Refining an antibody Fv against a CPCC family cysteine-rich protein

The starting design is an antibody Fv, a paired VH and VL, set against a CPCC family cysteine-rich protein from Bacillota, or possibly one domain of it. Nothing here is measured: every structure and every effect on binding is a computed prediction.

Target: MTKLRDRTLFTTQQKPIKCPVCGEEYVDKYSICSICNWENDPVQLWKPDTRGGANHMSLSEAREAWKKGEPIT

Starting design: VH: QVQLVESGPALVKPTQTLTLTCSFSGFSLSTFRIQVSWIRQPPGKALEWLALIGYNDRKSYSSSLKTRLTISKDTSKSQVVLTMTNMDPVDTATYYCARFSIGQGGGGARFDLWGRGTLVTVSS VL: QPVLTQPPSASGTPGQRVTISCSGSSSNILYSSVSWYQQVPGTAPKLLIYGNSNRASGVPDRFSGSKSATSASLAISGLQSEDEADYYCAARGSISKGETVFGGGTKLTVL

Structure prediction before any mutation:
């Protein structure tokens, strides 16, 4: 019960979080960060190596691109 | 040398369209962590944010003014252009362009470089 | 509704500590860092503080910022006559819309 609820709460984000890529601005679920252009896809947030969600890149790839000063797609 | 310079000053009549150009040097909008914003200040009054344009042509507008504003850029000329339609005497203000810089944590708005400002007067 | 509220004026004597408040809401300061700008009359604003508490380059360490929940504060210690200016706070105004909102400004007088 607790483990399942924890995953459900994570994937059904109730409050804005800092953008998981740039950390510069808060985003809602499925909102596009106005700073780095990452779309806050709950699936890619939960599975950070998943490509082809709301974003072409995975979350892991986008984080690396941000560190390198490269565009997020 | 890093700077921003607004066009003007300008005198416009009510209902006319204002066009302002921000010319910049020493940085590029091709750098995705750099954005340009327009901010105005009526005489004796507070700063009011108008619009923002980023490296990938991402644009944001003040919700109260968005139907009157258009922002665009010409990277090859190092210029950002603001157009504001249907000018009214209450739009009389100093208009600034400012660099919005992103990075190094912290978040939020970071206008670290401002033009000198340009006075726009709207009168009949 | 006004987004960020600042006192319209503040004052102090040289050497004192002055604080300027910036009150917002869950639409802005709660989910945004705050920045502060100094504007000497007749000039463009100048960045003082970003990211709630980071001083911009060249800003003396007597300027400091903090944030708590929906409020932010600028503190100026060791007040000097040259600190007489208008001060503005700023934050992001709406989540995911890329808006910025400014406070109404505070005119600081050094007595």

Numbering is sequential along each chain. Binder residues carry the label VH or VL, and unlabelled residues belong to the target.

The Fv sits mostly on target loops. In CDR-H1, VH Phe32 lies against the helical Trp66 and the loop residues Gly69 and Glu70, while VH Arg33 rests on Trp66 and hydrogen-bonds to its backbone. In CDR-H2, VH Tyr55 meets Pro71, and VH Arg58 contacts Ile32 and Ser34 and hydrogen-bonds to Asn37. CDR-H3 places VH Phe100 on Ile35 and VH Ile102 against Glu24, Ile35 and Trp66, with the backbones of VH Gly105 and VH Gly107 bonded to Glu24.

On the light-chain side, VL Tyr31 covers Pro16 and Tyr26, and VL Ile95 touches Pro16 and Val27. VL Arg92 forms a salt bridge with Glu25 and a hydrogen bond with Ser34, and VL Ser96 bonds to Ser31. Each step makes a swap in the baseline, the best design so far.

Step 1. After VH R33I, predicted binding to the target is reduced. The arginine lies along Trp66 and hydrogen-bonds to its backbone, whereas a short, branched isoleucine has no polar group to offer. Losing that reach and bonding is a plausible cause, but the variant has no reliable pose, so its contacts cannot be checked. The baseline keeps VH Arg33.

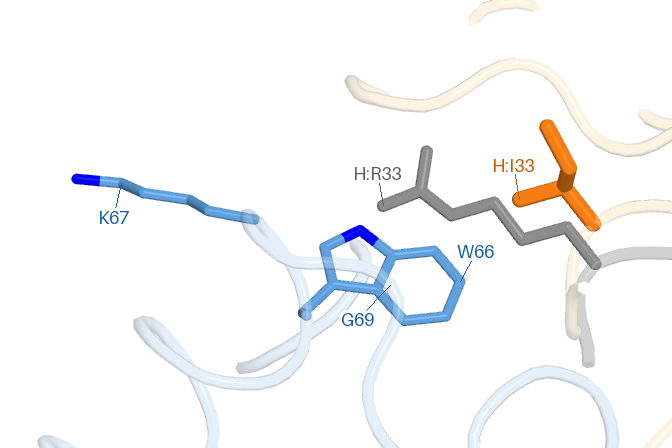
VH R33I near target Trp66, Lys67 and Gly69, with the old side chain gray, the new one orange and target residues blue. In every panel, a dashed line is a polar contact in that particular model; the description keeps to bonds found in a majority of the models.

Step 2. For the VL I95V variant, we would expect binding on par with the baseline's. Isoleucine at this CDR-L3 position contacts Pro16 and Val27; valine does the same and also meets Tyr26. Both side chains are nonpolar and branch at the beta carbon, so the patch seems to tolerate one carbon fewer. With no clear gain, VL Ile95 stays.

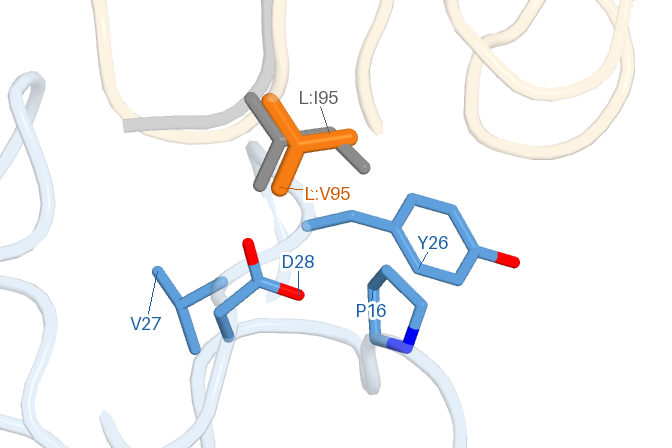
VL I95V beside target Pro16, Tyr26, Val27 and Asp28.

Step 3. With VH F32I, binding is expected to increase relative to the baseline. Phenylalanine touches Trp66, Gly69 and Glu70, and isoleucine keeps Trp66 and Gly69 while giving up Glu70. The benefit thus comes with no added contact. A compact aliphatic group may fit more comfortably than a ring where the target helix gives way to a loop. This variant becomes the baseline.

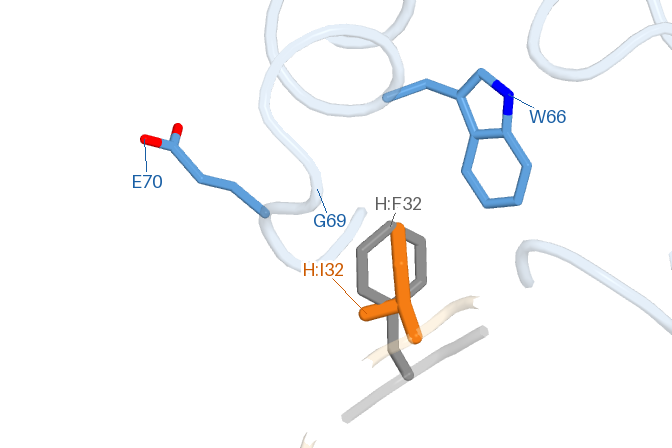
VH F32I beside target Trp66, Gly69 and Glu70.

Step 4. VL R92N weakens predicted binding. Arginine in CDR-L3 lies against Glu25, pairs with its negative charge and hydrogen-bonds to Ser34. The shorter, neutral asparagine only grazes Glu25. Elsewhere, a backbone bond to Glu24 passes from VH Gly103 to VH Gly108, and VL Ile95 loses the contact it has with Tyr26 in the baseline. The missing salt bridge and Ser34 bond are the likeliest causes, and the swap is dropped.

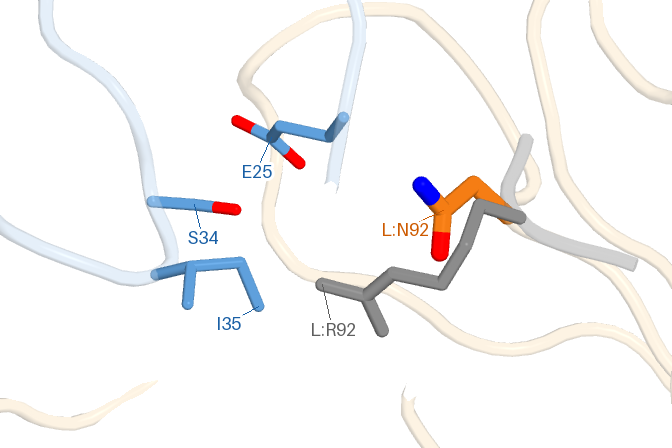
VL R92N beside target Glu25, Ser34 and Ile35.

Step 5. Modelled binding after VL I95L is reduced. Isoleucine spans Pro16, Tyr26 and Val27, but leucine reaches only Pro16 and Tyr26. These residues are isomers, so shape probably matters more than size here: leucine branches one carbon farther from the backbone and misses Val27, which both isoleucine and valine touch. The baseline is unchanged.

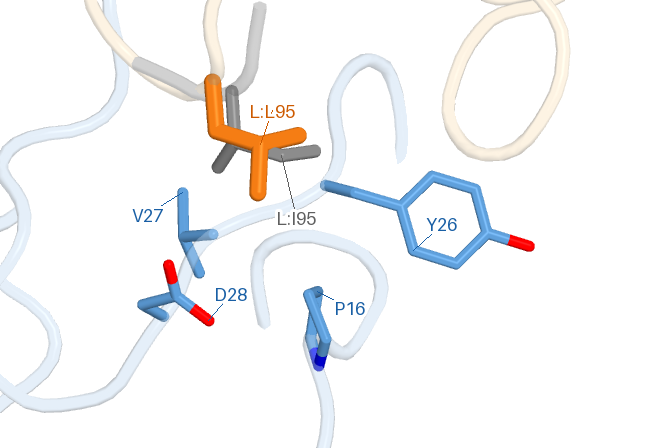
VL I95L beside target Pro16, Tyr26, Val27 and Asp28.

Step 6. For VH T31N, we would expect binding stronger than the baseline's. Neither threonine nor asparagine makes a lasting contact with the target, so the interface does not explain the gain. Asparagine accepts a wider range of backbone angles and might help CDR-H1 present VH Ile32 and VH Arg33, though this is conjecture. The swap joins VH F32I in the baseline.

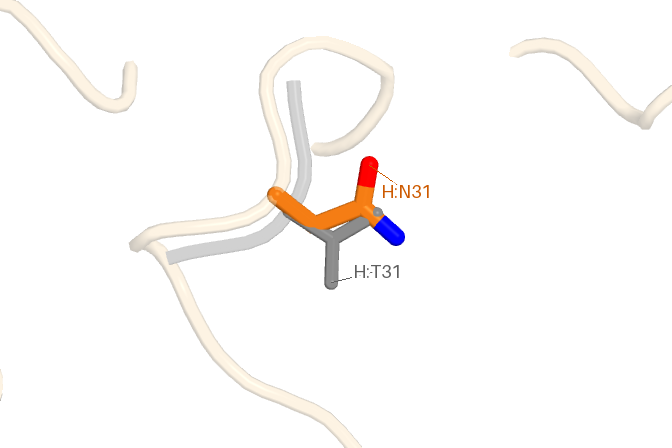
VH T31N, with no target residue close enough to be drawn.

Step 7. With VH Q104D, binding is expected to stay level with the baseline. This CDR-H3 position has no persistent partner on the target as either glutamine or aspartate. A shorter, negatively charged side chain apparently matters little where there is nothing to pair with. VH Gln104 is retained.

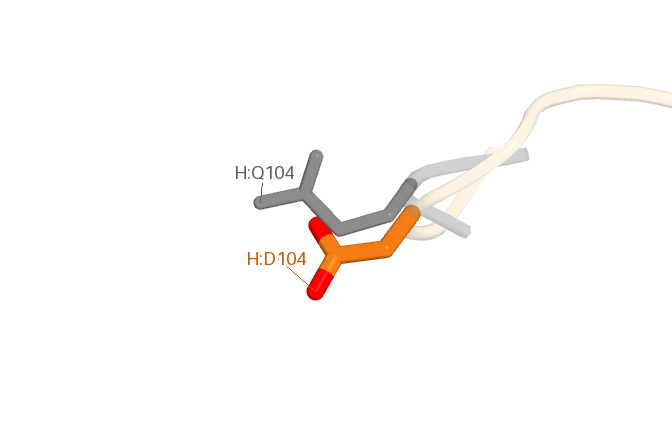
VH Q104D, with no target residue close enough to be drawn.

Step 8. VH I32F greatly weakens predicted binding. The swap restores the original phenylalanine, now next to VH Asn31, and the ring touches Trp66 and Gly69 just as isoleucine does. Contacts alone do not account for the loss. Its direction agrees with step 3, however, which strengthens the inference that the smaller side chain fits this site better. VH Ile32 stays.

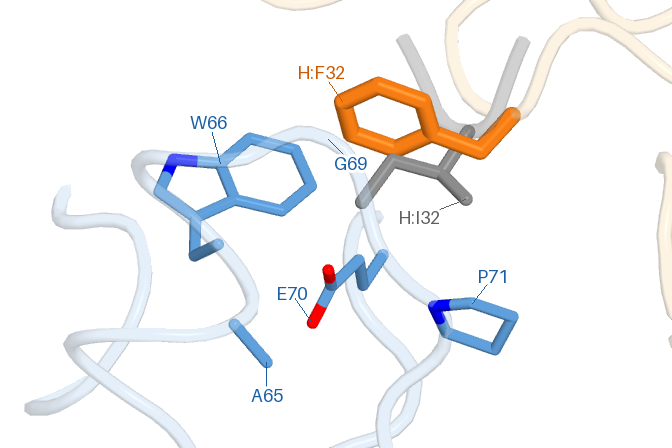
VH I32F beside target Ala65, Trp66, Gly69, Glu70 and Pro71.

Step 9. After VH I32W, predicted binding is sharply reduced. Tryptophan preserves the contacts with Trp66 and Gly69, but neighbouring VH Arg33 no longer rests on Trp66. The bulky indole may crowd the site and disturb the arginine. Since phenylalanine also fares poorly, aromatic bulk looks like the shared liability. The swap is discarded.

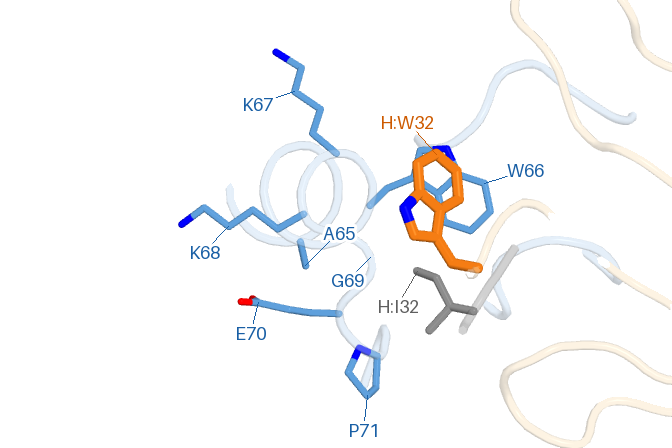
VH I32W beside target Ala65, Trp66, Lys67, Lys68, Gly69, Glu70 and Pro71.

Step 10. For VL Y31I, we would expect binding far weaker than the baseline's. Tyrosine in CDR-L1 covers Pro16 and Tyr26, while isoleucine reaches only Tyr26. VH Arg58 picks up a contact with target Ile32, which evidently does not compensate. Aromatic faces stack well against proline rings, so nonpolar character alone is probably insufficient here. The baseline keeps VL Tyr31.

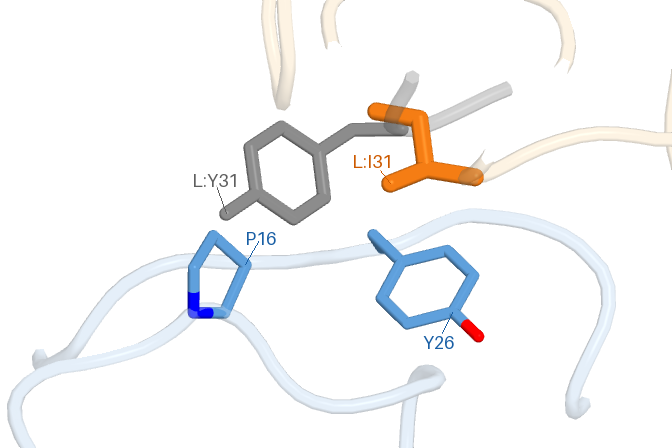
VL Y31I beside target Pro16 and Tyr26.

Step 11. With VL I95D, binding is expected to fall steeply relative to the baseline. Isoleucine lies on Pro16, Tyr26 and Val27, and aspartate holds no stable contact with the target at all. A carboxylate is costly to strip of water, and this largely nonpolar patch presumably offers little in return. The swap is not carried forward.

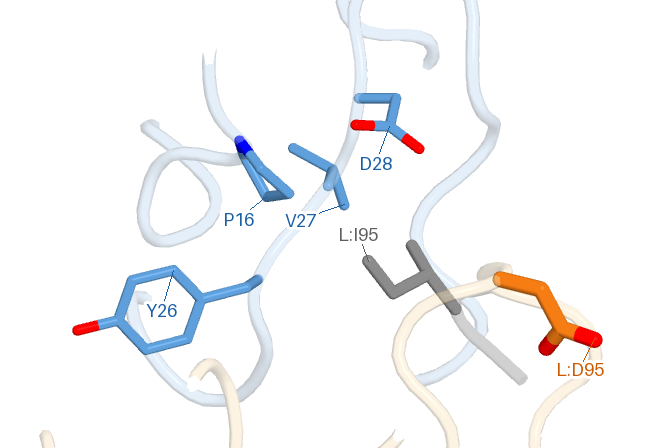
VL I95D beside target Pro16, Tyr26, Val27 and Asp28.

Step 12. VH G107P weakens predicted binding. The glycine backbone hydrogen-bonds to Glu24, which proline merely brushes. Proline has no amide hydrogen to donate and also restricts the backbone, and either property could unsettle this glycine-rich stretch of CDR-H3. New contacts do appear: VH Ile32 meets Pro71 and Ile72, and VH Tyr55 bonds to the Ile72 backbone. They seem not to repay the loss, and VH Gly107 remains.

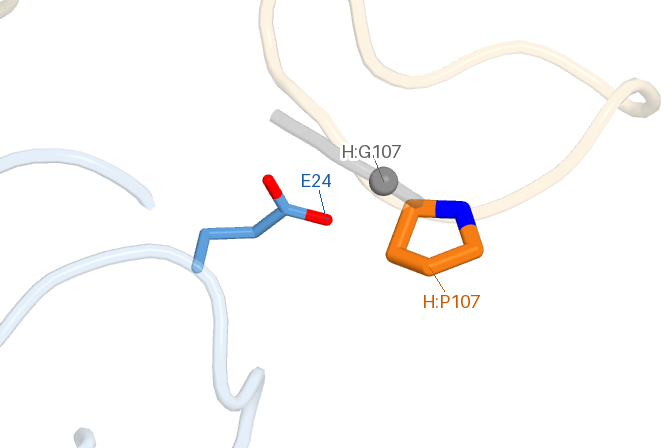
VH G107P beside target Glu24.

Step 13. Modelled binding after VH R33K is reduced. In the current baseline the arginine simply rests on Trp66, and lysine does too, so the contacts do not separate them. Arginine's flat guanidinium group may suit the indole better than lysine's ammonium tip, and it offers more ways to hydrogen-bond. Taken with step 1, this suggests that positive charge or nonpolar contact alone cannot replace arginine. The baseline stands.

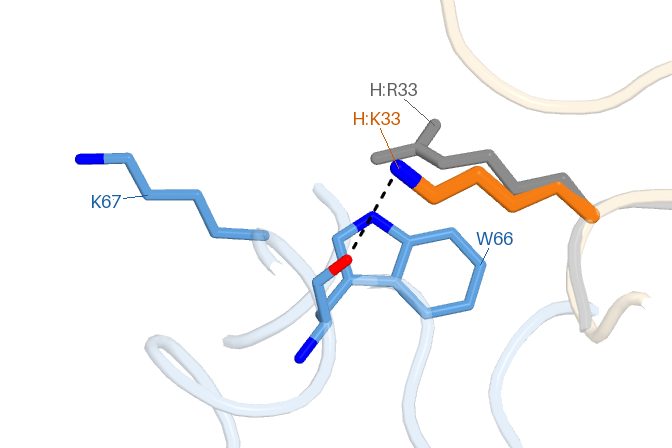
VH R33K beside target Trp66 and Lys67.

Step 14. For VL Y31T, we would expect binding much weaker than the baseline's. Threonine keeps the contact with Tyr26 but loses Pro16. Across the interface, VH Tyr55 gains hydrogen bonds to the backbones of Cys36 and Ile72, and VH Asn56 meets Asn37, without rescuing the design. Polar threonine and nonpolar isoleucine both miss the proline, which points to the reach and flat face of tyrosine as the useful features. The swap is set aside.

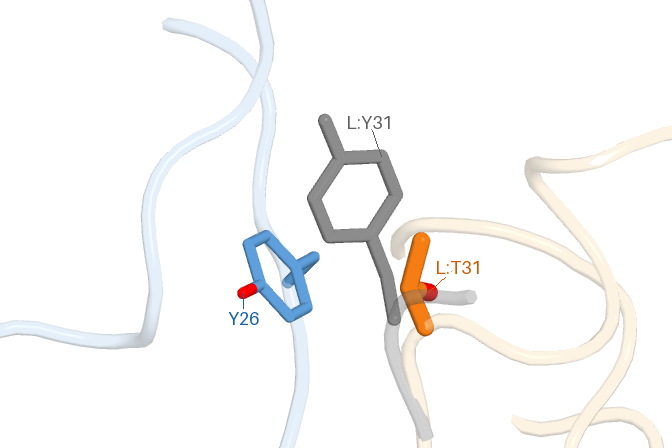
VL Y31T beside target Tyr26, with the old binder laid onto the new pose.

Step 15. With VL S94P, binding is expected to increase relative to the baseline. Neither serine nor proline stays in contact with the target, so any explanation is indirect. Proline may stiffen CDR-L3 in a shape that presents VL Arg92 and VL Ile95 well. Unlike the proline in step 12, it replaces no residue that bonds to the target. This variant becomes the baseline.

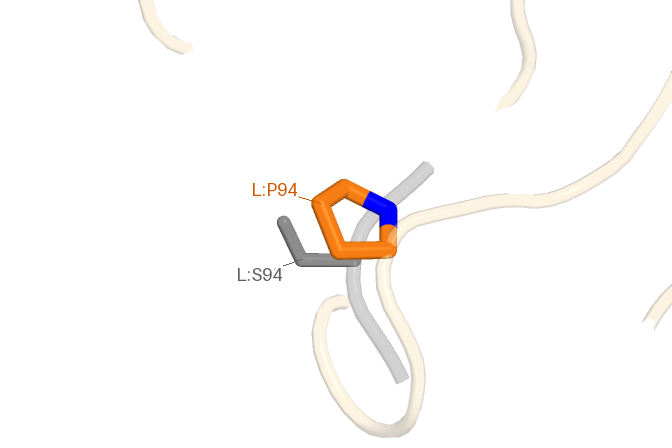
VL S94P, with no target residue close enough to be drawn.

Step 16. VH G103S has little effect on predicted binding. Glycine bonds to Glu24 through its backbone, whereas serine only skims Glu24 and Trp66. The rest of CDR-H3 adjusts: the VH Gly108 backbone bonds to Glu24, VH Gln104 makes a backbone bond to Trp66 and touches Lys67, and VH Phe100 leaves Ile35. These gains and losses appear to cancel, and VH Gly103 is kept.

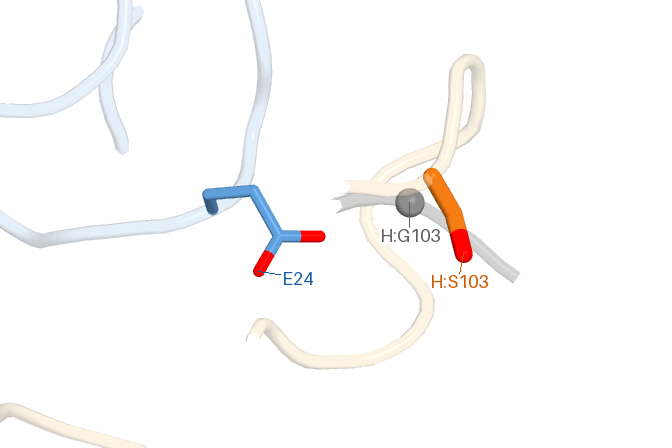
VH G103S beside target Glu24.

The best design overall carries VH T31N + VH F32I + VL S94P. It is predicted to bind far better than the starting design, with moderate confidence in the modelled interface.

Final design: VH: QVQLVESGPALVKPTQTLTLTCSFSGFSLSNIRIQVSWIRQPPGKALEWLALIGYNDRKSYSSSLKTRLTISKDTSKSQVVLTMTNMDPVDTATYYCARFSIGQGGGGARFDLWGRGTLVTVSS VL: QPVLTQPPSASGTPGQRVTISCSGSSSNILYSSVSWYQQVPGTAPKLLIYGNSNRASGVPDRFSGSKSATSASLAISGLQSEDEADYYCAARGPISKGETVFGGGTKLTVL

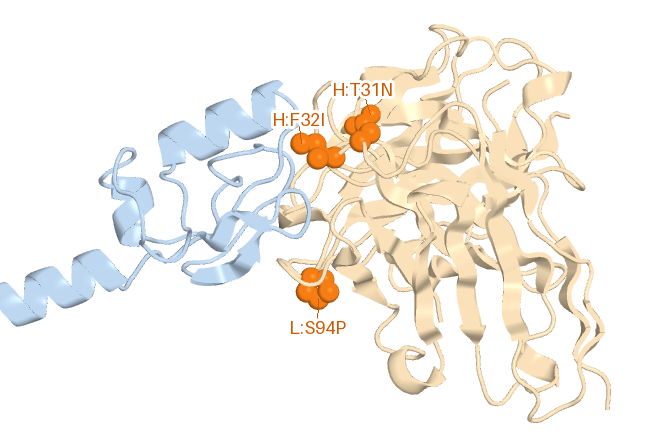
The whole final complex, with the target pale blue, the binder pale orange and side chains that differ from the start shown as orange spheres.

Against this target, the predictions favor a compact aliphatic side chain at VH 32 and arginine at VH 33, both on Trp66. The Pro16, Tyr26 and Val27 patch is best served by tyrosine at VL 31 and a beta-branched hydrophobe, isoleucine or valine, at VL 95. Glu25 and Ser34 call for the length and charge of VL Arg92, and Glu24 for a CDR-H3 backbone free to hydrogen-bond, though the bonding residue can vary. VH Tyr55, VH Arg58, VH Phe100 and VH Ile102 complete the interface but are untested by swaps. Just outside it, VH Asn31 and VL Pro94 are favored, perhaps because they shape their loops.

The predictions disfavor aromatic rings at VH 32, isoleucine or lysine at VH 33, and proline at VH 107. In the light chain, they argue against small replacements for VL Tyr31, asparagine at VL 92, and leucine or, above all, aspartate at VL 95.